Minibinder edits against Protein DSS4

The site on Protein DSS4 from Saccharomycetaceae poses a mixed chemical problem. An exposed strand offers backbone hydrogen bonds, a neighbouring helix presents tryptophan and valine, and both acidic and basic residues surround them. A binder has to cover the greasy surface while accommodating the charges.

Target sequence: MVKAICSFEDCRGTIATASKTRTISLPNTVFEKFQLLERREKSAQSQEKHDFLIVEDVWDFDNIGVSRNIRPENDDDPRIEITDENLDEVVTFEHNGNTWTIEKCTRYLICAECDKGPIGIVCQVKNDKGEEKVVYLLSLSSLQLV

Starting binder, 71 residues: PNFLSKYLEKYDDKIVLVLIQPKKNTVIIVLGDMSPEAFYKDVIKMYEEAKKQTGEDYREFLIRFVSELLQ

The two are predicted to dock like this:
């Protein structure tokens, strides 16, 4: 059983249980647009894709906060907020035999123990049959896996 | 439609943050420019209606309310 935990040393709260079957890969443009926290030092080359844990029920988190804006770690930086819910490109992912398109992203995910983030985003997604749902996309690049 | 819809539309822009820790049995709703007393009164009204319709208790209602709020 692999757990995703808050990467801040004075917190380390358990966010969720991770599994390969609930992990999707999204382009770096999503990660950068929403200014998701980078947990680890960057390699010499930028990542083109980031892994996200897909959570369909907010009650499946062990510890989560949902917010429209967050205070950045550095007080000199402006507040992080979603001013454009649309993505700059069409983003799709495969999950449970369906192809889903991200229609819009409306809220950030944060750690409820320490209020730090963003560690993910909340998105409305739609498949080719027109079925819609809200998913919680937890950035595994923003957390520590144990 | 869901009787919660009119309340959810009313509060969508008033709720700043929702913190959820199920194993600690904790939900915290942080409000912006809104009276906590007014919000609480409406929550009780919604709960009383939900209880009449389904027999759910307050905890079950709160889980449903938060789930729909975040949709």
């Amino acid at each position: 059983m692999v757990k995703a935990i808050c990467s801040f040393e004075d917190c380390r709260g358990t966010i969720a249980t991770a599994s390969k079957t609930r992990t999707i890969s999204l382009p770096n443009t999503v990660f950068e647009k929403f200014q998701l926290l980078e947990r680890r030092e960057k390699s010499a080359q930028s990542q083109e894709k980031h892994d996200f844990l897909i959570v369909e029920d907010v009650w499946d988190f062990d510890n989560i906060g949902v917010s429209r804006n967050i205070r950045p770690e550095n007080d000199d930086d402006p507040r992080i907020e979603i001013t454009d819910e649309n993505l700059d490109e069409v983003v799709t992912f495969e999950h449970n035999g369906n192809t889903w398109t991200i229609e819009k992203c409306t809220r950030y995910l944060i750690c409820a123990e320490c209020d730090k983030g963003p560690i993910g985003i909340v998105c409305q997604v739609k498949n080719d049959k027109g079925e819609e749902k809200v998913v919680y996309l937890l950035s595994l690049s923003s957390l520590q896996l144990v | 439609p869901n009787f919660l819809s009119k309340y959810l539309e009313k509060y969508d822009d008033k709720i700043v943050l929702v913190l959820i820790q199920p194993k600690k049995n904790t939900v915290i709703i942080v409000l912006g420019d809104m009276s906590p007393e007014a919000f609480y009164k409406d929550v009780i009204k919604m709960y009383e209606e939900a209880k009449k319709q389904t027999g759910e208790d307050y905890r079950e209602f709160l889980i449903r309310f938060v789930s729909e709020l975040l949709q």

All structures and binding effects here come from prediction, with none measured at the bench.

Initially, binder V18 and I20 pair with the target strand at V66 and I64, while binder strand, loop and helix residues gather around target W59. Each candidate is compared with the template, the best design so far.

1. I20R, Q21D and I44K together give a far poorer predicted binder, with no reliable placement on the target. In the template, strand residue I20 touches target V58 and W59, Q21 hydrogen-bonds to target E113, and I44 lies outside the interface. Burying arginine or bringing two acids together could each be costly.

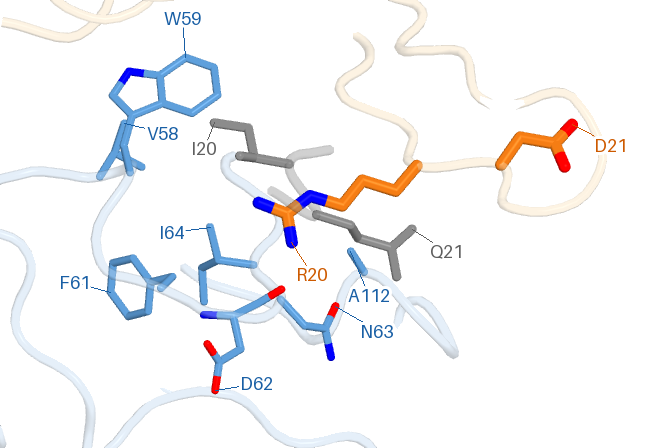
I20R and Q21D overlaid on the earlier pose near target V58, W59 and A112, with old side chains gray, new ones orange and target residues blue. Each close-up shows one of several predicted models, with close polar atoms joined by dashes; the text follows the consensus of the predictions, so the two can differ.

2. I20T alone sharply reduces predicted binding, and again no dependable pose emerges. Threonine keeps isoleucine's branching but is smaller and polar, so it probably covers target V58 and W59 poorly.

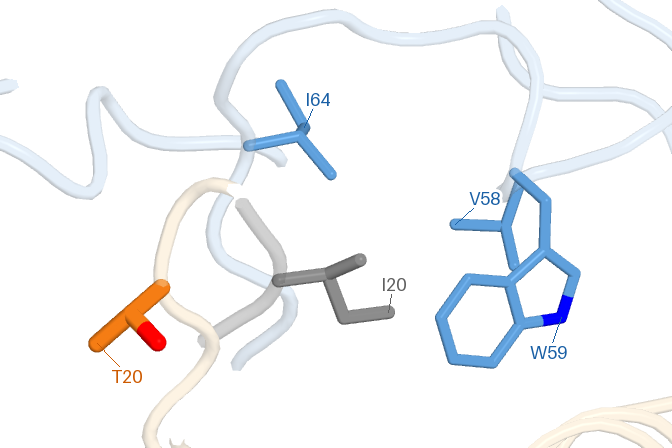
I20T overlaid on the earlier pose beside target V58, W59 and I64.

3. With I63L and Q71D, predicted affinity decreases. In the binder's third helix, L63 still meets target W59, and terminal D71 still meets target V134. The contacts leave the loss unexplained.

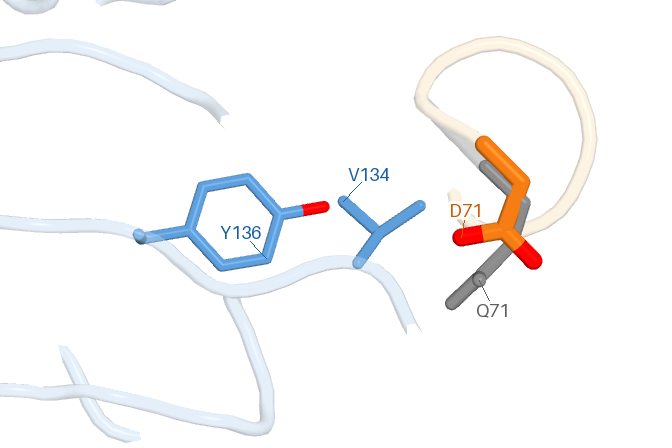
Q71D beside target V134 and Y136.

4. The predicted effect of S67P is negative. This third-helix position loses its hydrogen bond to target W59, and proline may distort the helix. The binder repositions, gaining backbone bonds to target R68 and R107 but losing D12's salt bridge to R68 and L17's contacts with target G65 and I110.

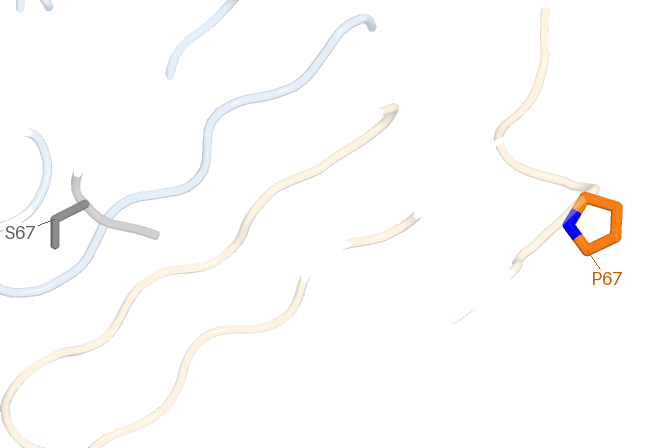
S67P, with the old binder overlaid on the new pose.

5. Q21M leaves predicted binding essentially unchanged. Methionine gives up the hydrogen bond to target E113, keeps contact with A112 and adds N63. That bond appears replaceable, although small changes elsewhere may compensate.

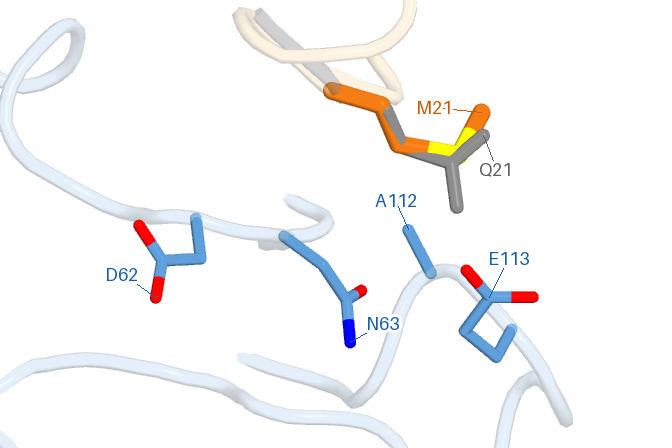
Q21M among target D62, N63, A112 and E113.

6. D12R with P22K makes a better predicted binder and becomes the template. First-helix position 12 loses its salt bridges to target R68 and R107, and binder K23 loses one to D62. However, loop residue K22 hydrogen-bonds to the backbone of target W59 and pairs backbone to backbone with D62. Lysine supplies the amide hydrogen that proline lacks, a plausible advantage, but neither edit is tested alone.

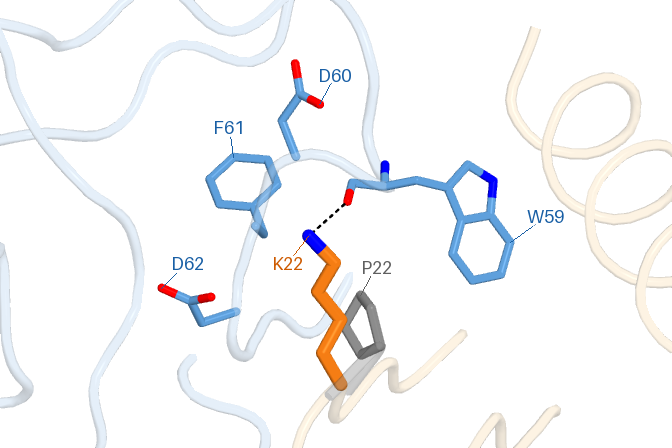
P22K beside target W59, D60, F61 and D62.

7. Combining L17F, V18I and I20V in the first strand greatly lowers predicted affinity. Binder F17 still touches target S67 and the strand pairing survives, but V20 no longer reaches target V58. The shorter side chain may contribute to the loss.

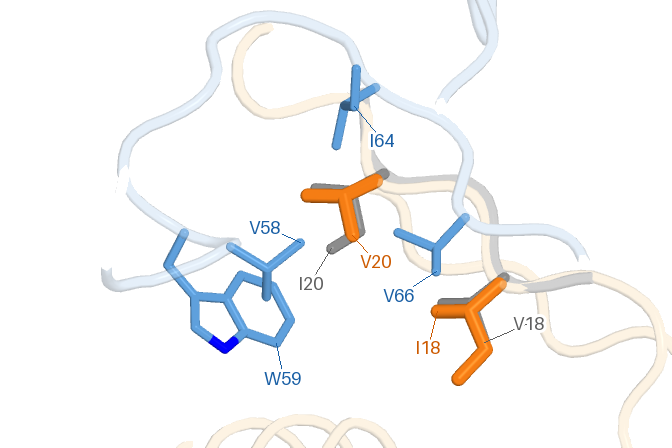
I20V and V18I near target V58, W59, I64 and V66.

8. I20L plus Q21H is a much poorer predicted binder. Leucine retains target V58 and W59 and also touches I64, while histidine trades the E113 hydrogen bond for one to the target's A112 backbone. Nothing here clearly explains so large a drop, though leucine's different branching may suit the strand less well.

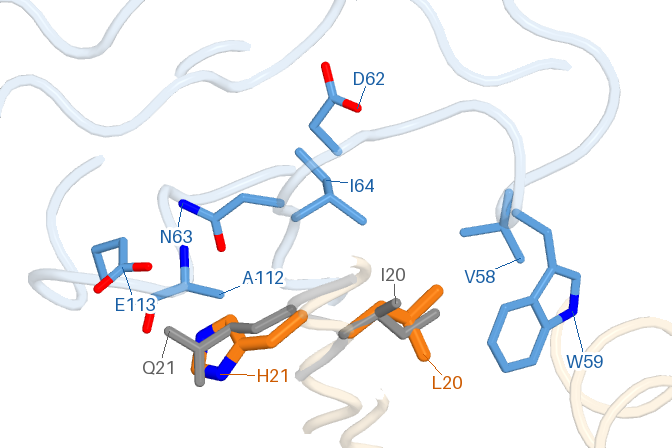
I20L and Q21H near target V58, W59, I64, A112 and E113.

9. I63K improves predicted binding and is carried forward. The residue still rests against target W59 and adds a backbone hydrogen bond to it. Lysine's long carbon chain can plausibly cover the ring while its charge stays in water near this acidic region.

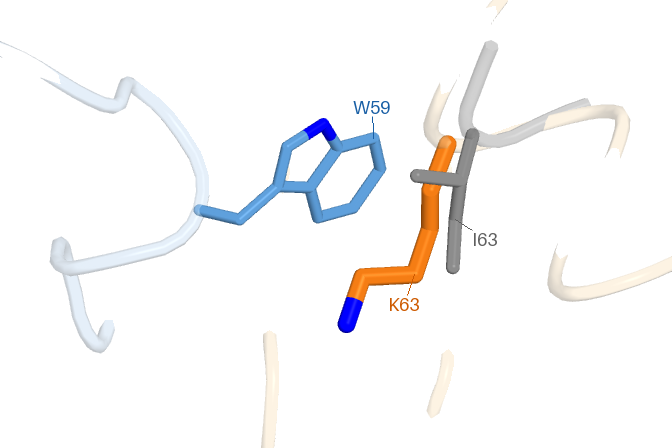
I63K beside target W59.

10. For R12Y with I20M, the predicted effect is strongly negative. Tyrosine makes fuller contact with target R107 than arginine does, and methionine preserves all of isoleucine's partners. The contacts give no explanation, although every candidate replacing I20 has fared badly, suggesting that its exact shape matters.

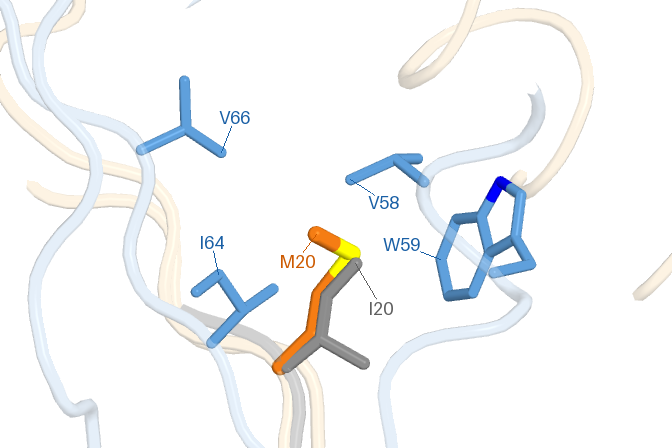
I20M among target V58, W59, I64 and V66.

11. Predicted affinity decreases steeply with V27E and Q71M. Second-strand position 27 loses target W59, and M71 only grazes target V134. The binder slides, so L17 replaces V18 in pairing with target V66. A carboxylate beside the tryptophan is a likely cause, though it is not isolated.

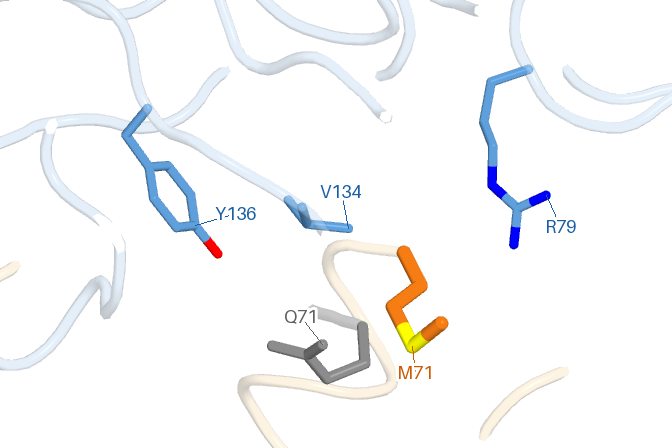
Q71M near target R79, V134 and Y136.

12. L17Q with V30E has a neutral predicted effect. Glutamine keeps contact with target S67 and adds a hydrogen bond to it, while binder position 30 stays off the interface. New backbone bonds from binder R12 and I15 to target R68 bring no net gain, and the template stays.

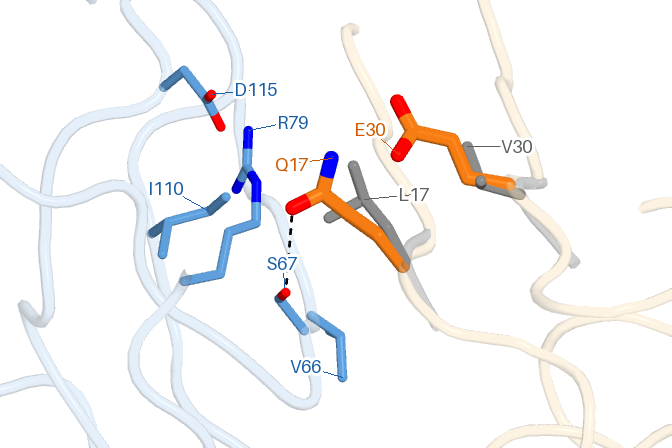
L17Q and V30E, with target V66, S67, R79, I110 and D115.

13. After Q21N, predicted binding is about the same. The shorter amide keeps the hydrogen bond to target E113 but loses A112, suggesting that this contact is dispensable. The edit is not retained here.

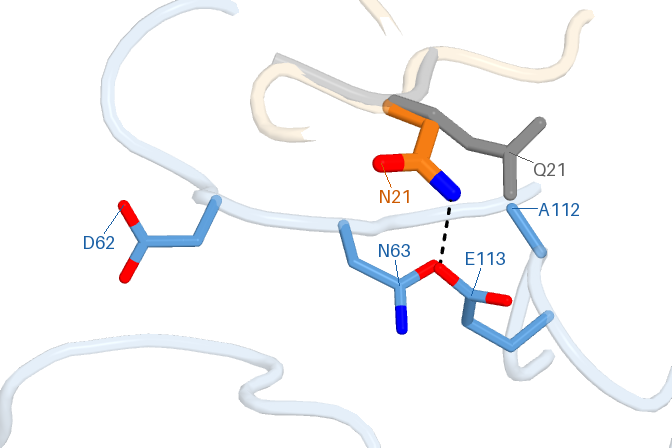
Q21N near target D62, N63, A112 and E113.

14. V27I makes no appreciable difference to predicted affinity. Isoleucine touches target W59 as valine does, so the extra carbon seems tolerated. Binder K63 loses its backbone bond to W59, hinting that this bond alone does not explain lysine's benefit.

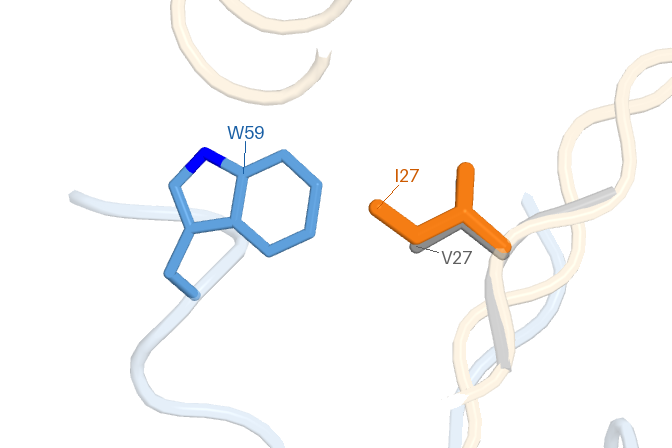
V27I beside target W59.

15. D13F, K23E and K63F reduce predicted binding. Binder F13 makes closer contact with target R68, and F63 touches W59 without the backbone bond. Binder E23 puts an acid near target D62, which may repel it, but the three effects cannot be separated.

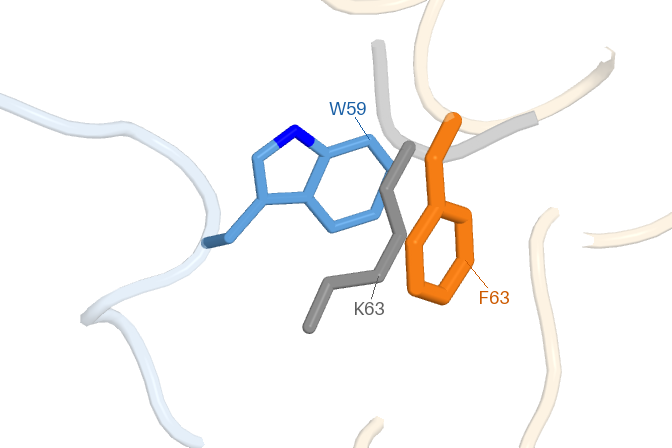
K63F beside target W59.

16. L17Q, Q21N and S67R yield a better predicted binder, and all are kept. Binder Q17 and N21 hydrogen-bond to target S67 and E113, and backbone bonds to target R68 reappear. Binder R67 exchanges serine's hydrogen bond to W59 for side-chain packing against it and a salt bridge to target D57. Since the other two edits appeared in neutral candidates, arginine is the likeliest contributor, though it is never tested alone.

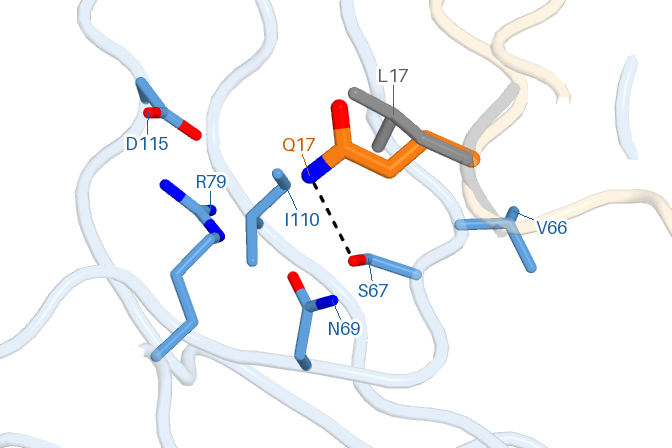
L17Q near target V66, S67, N69, R79, I110 and D115.

Candidate 16 is the best overall, carrying D12R, L17Q, Q21N, P22K, I63K and S67R. It is a far better predicted binder than the starting design, with a confidently modelled interface.

Final sequence: PNFLSKYLEKYRDKIVQVLINKKKNTVIIVLGDMSPEAFYKDVIKMYEEAKKQTGEDYREFLKRFVRELLQ

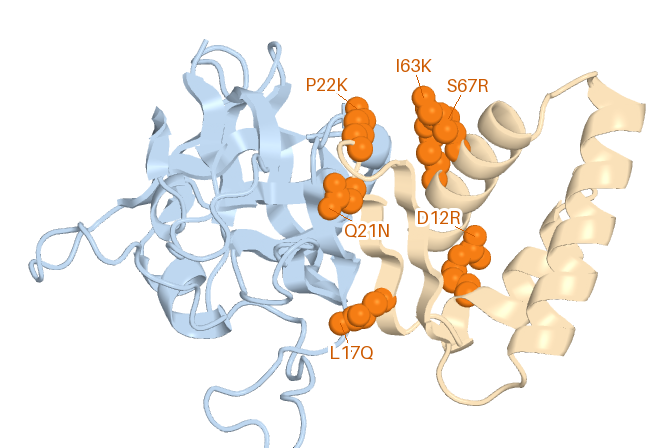
The final complex, with the target pale blue, the binder pale orange and side chains that differ from the start as orange spheres.

For this target, the predictions favor a binder strand paired through positions 16, 18, 20 and 22 with target R68, V66, I64 and D62. They favor isoleucine at binder position 20, against target V58 and W59, with valine or isoleucine at 27 and the binder's V66 and L70 completing the hydrophobic cover.

Around that patch, the favored designs carry long basic side chains: lysine at binder positions 22 and 63, and arginine at 67, within reach of target D57. Binder positions 17 and 21 accept amides or suitable nonpolar residues. The predictions argue against replacing I20 or putting proline at binder position 67 and, less certainly, against acids facing target W59 or D62.